Designing a small binder for a VRR-NUC domain

The chemical problem at this site is to cover an oily patch with a polar rim. The target, a VRR-NUC domain-containing protein from Pseudomonadota, presents leucines, valines and tyrosines beside charged side chains and backbone groups. An 88-residue minibinder has to bury the former without stranding the latter. All structures and binding effects here are computed, not measured.

Target: MLEKEIEKYLCDQIKKVGGTCEKFTSPNRRSVPDRLITLPFQPIFFVECKAPKKKPTEAQERDHQRRREMGVHVYVIDSKESVDTLLLYRLPVEGDYAH

Starting binder: SFKKLLEKLKSLVRIVSLREALRIQREMFGGQFEEERFLRNIAFFYKNGVISKKQLNEFLREAKKISPKLLEMFEEALKEAEKTDVNQ

The two are predicted to dock like this:
Amino acid sequence: MLEKEIEKYLCDQIKKVGGTCEKFTSPNRRSVPDRLITLPFQPIFFVECKAPKKKPTEAQERDHQRRREMGVHVYVIDSKESVDTLLLYRLPVEGDYAH
Amino acid sequence: SFKKLLEKLKSLVRIVSLREALRIQREMFGGQFEEERFLRNIAFFYKNGVISKKQLNEFLREAKKISPKLLEMFEEALKEAEKTDVNQ
């Protein structure tokens, strides 16, 4: 699969569950995560999309780690299976609706 | 609403193997994945009809093969989900 096909799958799944999947850019930084994700009743998080078995570049990894150190969640996906795993983990469950 | 979200989830969620999910998170999720929460989510989705009994049994079989601790965590998550009173 191509990276863009995996990215489309991610965004399609996010939209179907009432979330948003916005392209993220920064005028001052080039190695930022691809997508800013919102889900109902969840904190925002970032997703970096890669072609199958590809890893983030060194610059991307430094950016991800900086964000993670501040408590921001950044996930890497490279397949439909990784998208499905992420969704099962991040989708709201009953307790989340209490907030 | 919550019920509307659950109905959408039934049609959308593809089932991943537990072994693959744990491999993916180790390699790609930057240490931002709590296995216990993941198992609780699976139990919740089973209780609410998103995941079938057959799919749950596959997860339980995989958990047993991976480690006794993982199976124990999953069984505890299922007990907690069963204590939740659901209006059917």

Every mutation is in the binder, and each mutant is compared with the template, the best design so far.

After L12W, the binder is predicted to gain affinity over the starting template. In the loop after the first helix, L12 rests against the target's K16. Tryptophan instead reaches target V17, L87, L88 and L91 and hydrogen bonds to Q13, so the gain plausibly comes from its broad ring covering more oily surface. This mutant becomes the template.

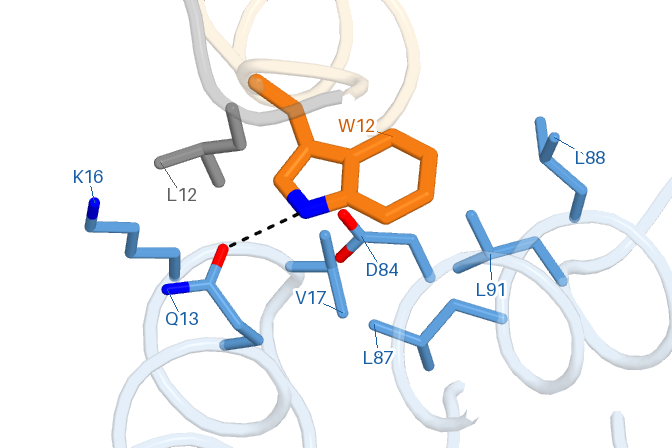
L12W near target Q13, V17, L87, L88 and L91, with the old side chain gray, the new one orange and target residues blue. Throughout, dashed lines are the polar contacts of just the one model drawn; the discussion ignores those that don't recur across predictions.

The takeaway for E34L is that predicted binding deteriorates sharply. This position, in the loop between the second and third helices, hydrogen bonds to target Y89 through its backbone. Leucine keeps that bond, so the contacts do not explain the loss.

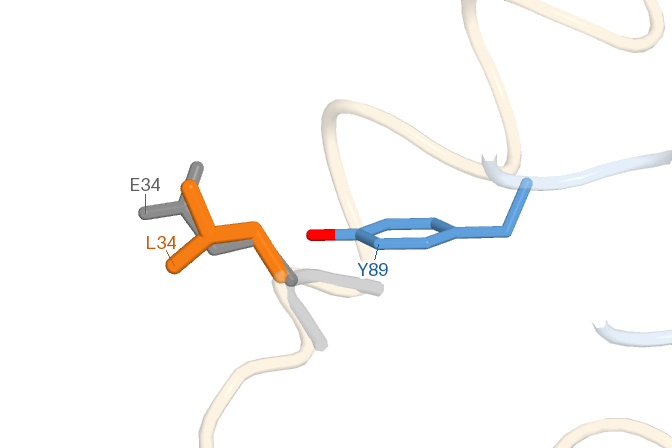
E34L beside target Y89.

Once M28Q is made, the modelled binder grips the target about as tightly as the template does. In the second helix, M28 lies against target V76, I77 and D78 and shares a backbone hydrogen bond with V76. Glutamine keeps that bond, loses I77 and adds hydrogen bonds to D78 and the V76 backbone. Polar gains may just offset lost packing, and the template stays.

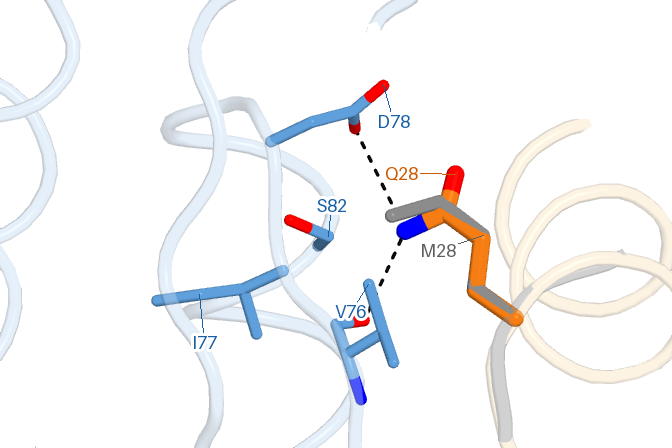
M28Q with target V76, I77, D78 and S82.

After E20H, the binder shows a large loss in computed affinity. E20, in the second helix, has no stable partner, whereas histidine leans on target E81. Meanwhile, binder M28 loses its hold on target V76, and binder Q32 its bond to the V72 backbone. The new contact may come at the price of unsettling these others.

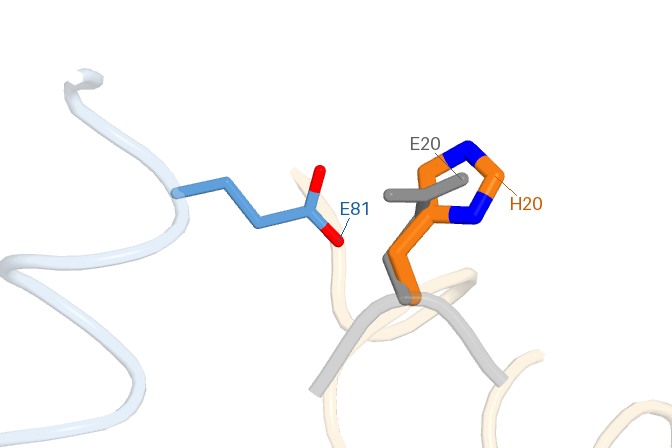
E20H beside target E81.

For Q32W, the takeaway is much weaker predicted binding. From the loop after the second helix, Q32 hydrogen bonds to target R68 and the backbone of V72 and V74. Tryptophan lies against target R68, G71, H73 and Y75 but makes none of those bonds, suggesting that bulk cannot replace an amide that both donates and accepts.

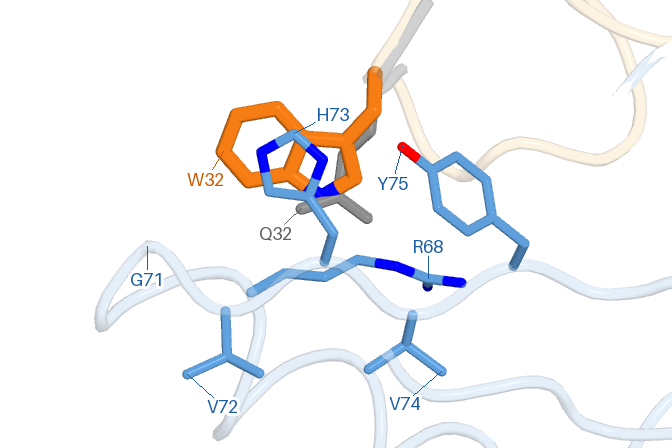
Q32W with target R68, G71, V72, H73, V74 and Y75.

With F33L in place, the binder is expected to grip far more loosely than the template. The loop residue F33 rests on target Y89, while leucine finds no lasting contact. The shorter side chain probably lacks the ring's reach and flat face.

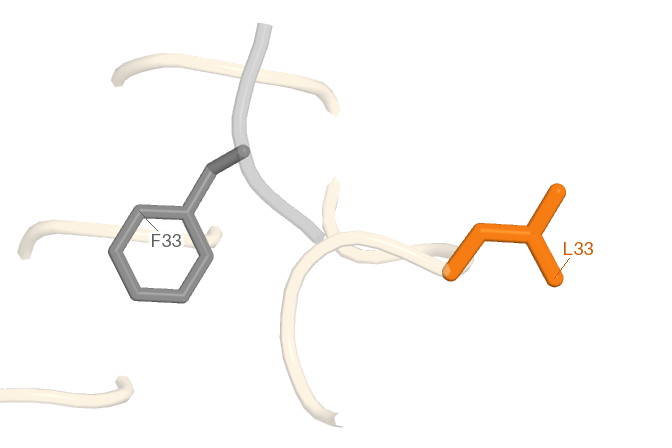
F33L, with the old binder laid onto the new pose and no target residue close enough to draw.

After E34W, predicted affinity falls far below the template's. Tryptophan only grazes target Y89, and the backbone hydrogen bond disappears. Since leucine keeps that bond and also fares badly, the shared cause may be a hydrophobic group where the loop prefers a water-friendly one.

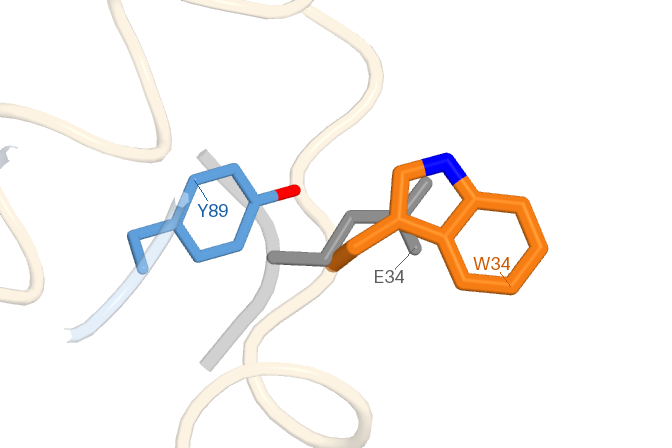
E34W beside target Y89.

The takeaway for Q32D is a steep decline in modelled binding. The mutant cannot be placed reliably on the target, so its contacts are unknown. Aspartate is shorter than glutamine and its side chain cannot donate a hydrogen bond, which may leave it unable to bridge target R68 and the nearby backbone.

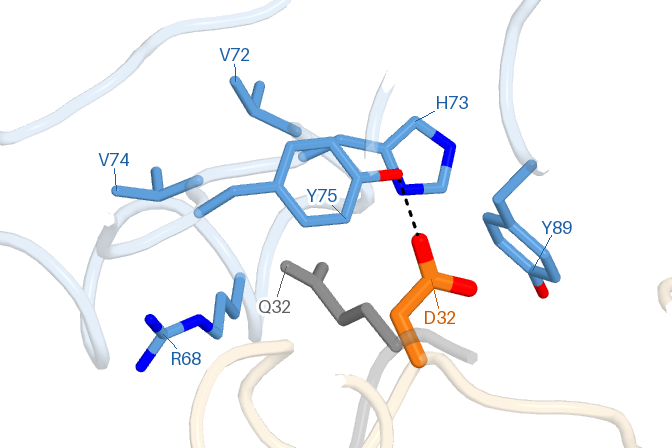
Q32D with target R68, V72, H73, V74, Y75 and Y89.

Once I15P is made, the predicted grip is looser than the template's. I15, in the loop after the first helix, has no consistent partner, while proline touches target L88. That added contact does not explain the loss, but proline restricts the backbone and removes its amide hydrogen, which may not suit this loop.

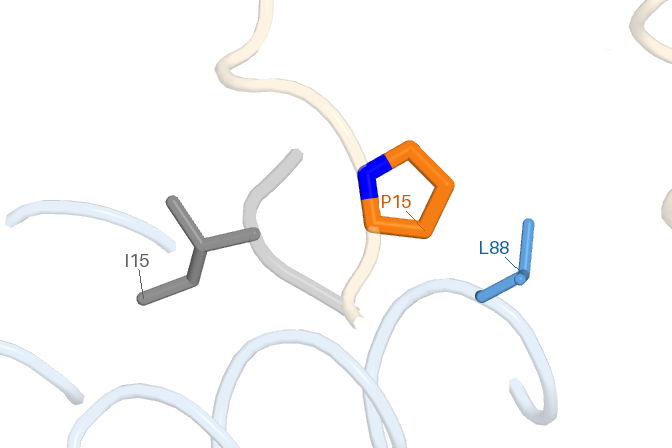
I15P beside target L88, with the old binder laid onto the new pose.

After F29W, the binder shows a predicted gain in affinity. In the second helix, F29 sits against target Y75, T85 and L86. Tryptophan keeps these, reaches V76 and hydrogen bonds to its backbone, probably benefiting from a ring that both packs and donates. Binder S17 also gains hydrogen bonds to target E81, although the bonds from binder M28 to target V76 and from binder W12 to target Q13 are lost. This mutant is the new template.

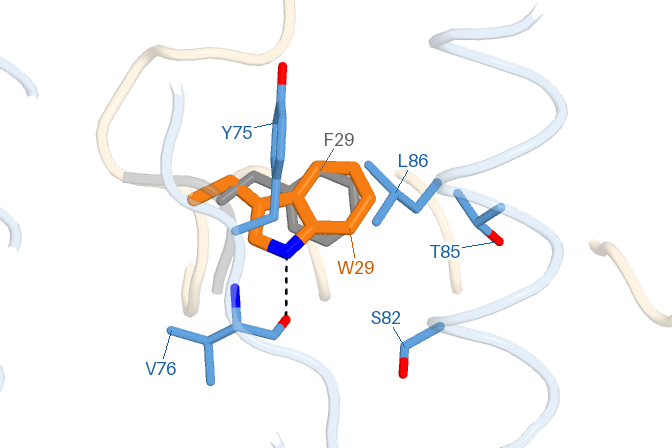
F29W with target Y75, V76, S82, T85 and L86.

For M28Q on this template, the takeaway is that computed binding improves. Methionine now only rests against target V76 and D78, and glutamine exchanges that for a hydrogen bond to D78. Binder W29 gains contact with target S82, and binder Q32 with Y75. The same mutation is neutral beside F29, so its value appears to depend on W29: with tryptophan bonding to the V76 backbone, position 28 may be freer to serve the acid. The template now carries L12W, F29W and M28Q.

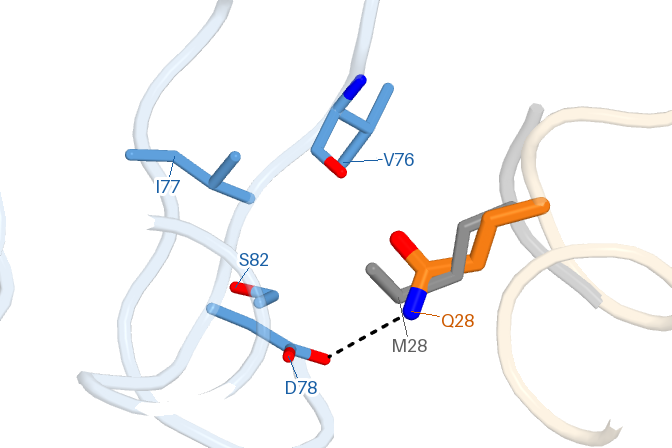
M28Q with target V76, I77, D78 and S82.

Once K8D is made, the binder is predicted to hold on much more loosely. In the first helix, K8 lies against target V17, while aspartate merely brushes K16. Lysine's long hydrocarbon stem probably supplies packing that a short acid cannot.

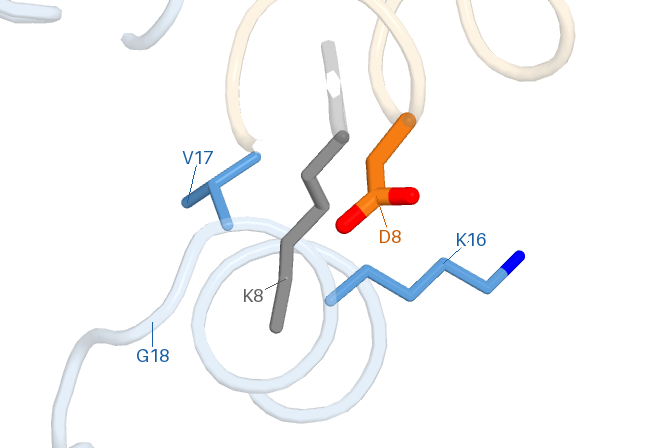
K8D with target K16, V17 and G18.

After K8E, the model gives a large loss in affinity. Glutamate also leaves target V17 and scarcely meets K16, and binder F2 loses target F41, P92 and V93. Neither acid forms a salt bridge with K16, and extra length is no rescue, so negative charge itself may be unwelcome here.

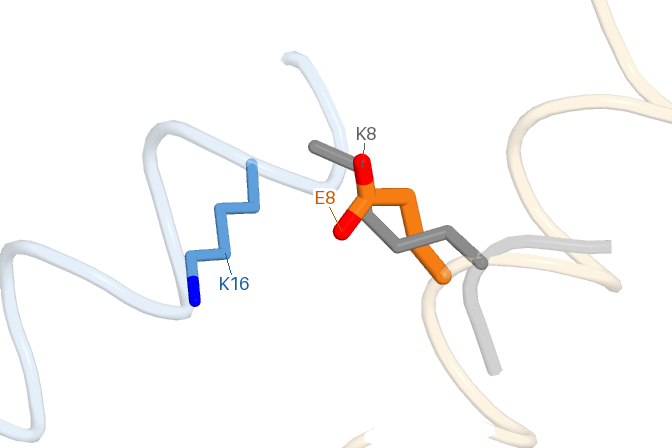
K8E beside target K16, with the old binder laid onto the new pose.

The takeaway for W29D is that predicted binding deteriorates severely. No trustworthy pose emerges for this mutant. The mutation removes the ring that covers target Y75, S82, T85 and L86 and bonds to the V76 backbone, and burying a small charged group in its place is likely costly.

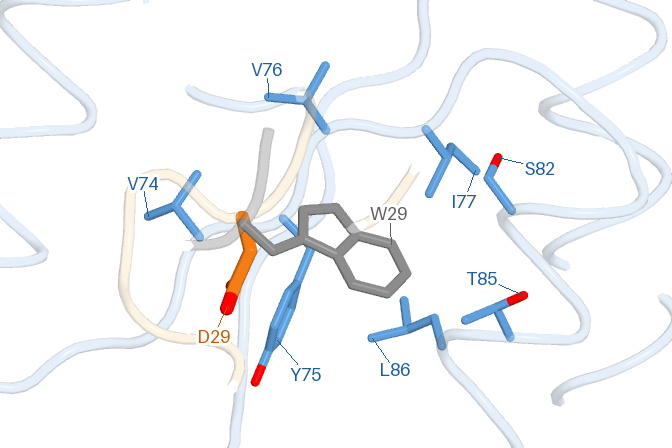
W29D with target V74, Y75, V76, I77, S82, T85 and L86.

With Q32D made on the current template, the expected grip is far looser. Here glutamine touches target R68, H73 and Y75 and hydrogen bonds to the V74 backbone and, through its own backbone, to Y75. Aspartate retains only packing against Y75 and does not pair with R68, again pointing to a need for glutamine's reach and amide.

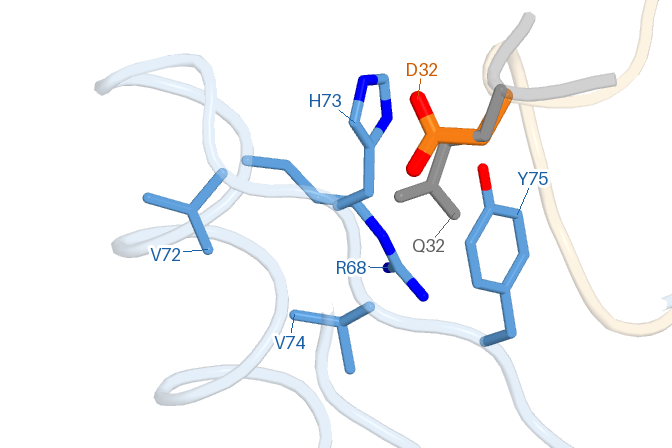
Q32D with target R68, V72, H73, V74 and Y75.

After A21M, predicted affinity is on a par with the template's. In the second helix, alanine hardly reaches target T85, and methionine settles against it. Binder R23 gains a salt bridge to target D78, while binder R37 loses one to D96. These changes may cancel, and the mutation is not kept.

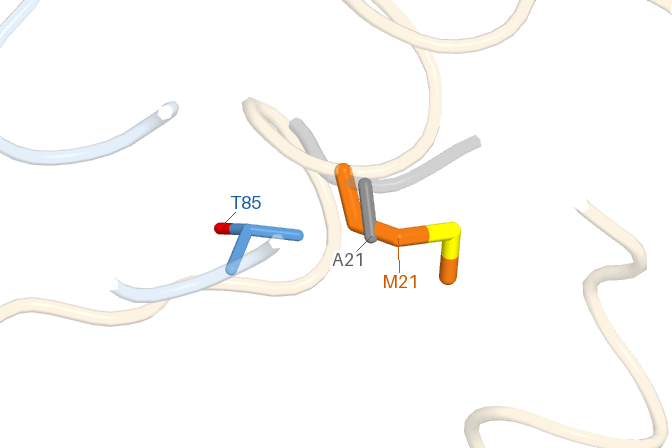
A21M beside target T85.

For F33W, the takeaway is a large drop in modelled binding. Phenylalanine now touches both target T85 and Y89, whereas tryptophan keeps only Y89, and binder W29 loses target S82. Taken with the leucine mutant, this suggests a space that fits phenylalanine closely.

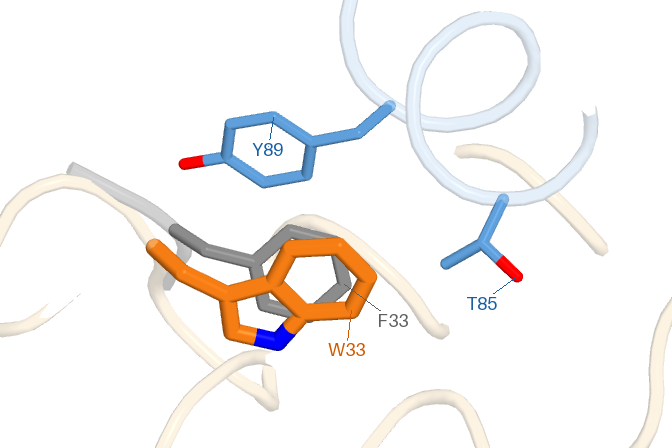
F33W with target T85 and Y89.

The best design overall carries L12W, M28Q and F29W. It is predicted to bind far better than the start, and its interface is modelled with confidence.

Final binder: SFKKLLEKLKSWVRIVSLREALRIQREQWGGQFEEERFLRNIAFFYKNGVISKKQLNEFLREAKKISPKLLEMFEEALKEAEKTDVNQ

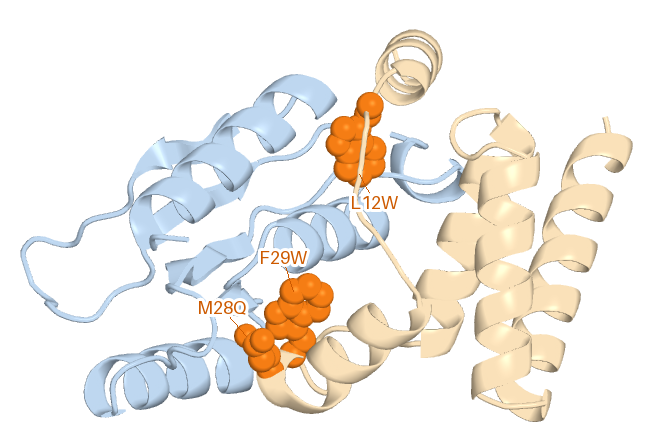
The final complex, with the target pale blue, the binder pale orange and the side chains that differ from the start as orange spheres.

The predictions favor large aromatic side chains at selected sites on this target. Binder W12 covers the target's V17, L87, L88 and L91, and binder W29 covers Y75, T85 and L86 while bonding to the V76 backbone. Position 33 prefers phenylalanine, against target T85 and Y89, to either leucine or tryptophan. Binder F2, L5, L9, F38, F44 and F45 extend the oily contact and N41 bonds to the target backbone, though these positions are untested.

At the rim, the predictions favor neutral amides: binder Q32 along target H73 to Y75, and binder Q28 at target D78 when W29 is present. They also favor keeping the binder's K8, E20 and E34, while position 21 tolerates alanine or methionine. They disfavor acids at 8, aspartate at 29 or 32, tryptophan at 32, leucine or tryptophan at 34, histidine at 20 and proline at 15. An added contact helps in these models only some of the time, so it has to be weighed against what the rest of the interface gives up.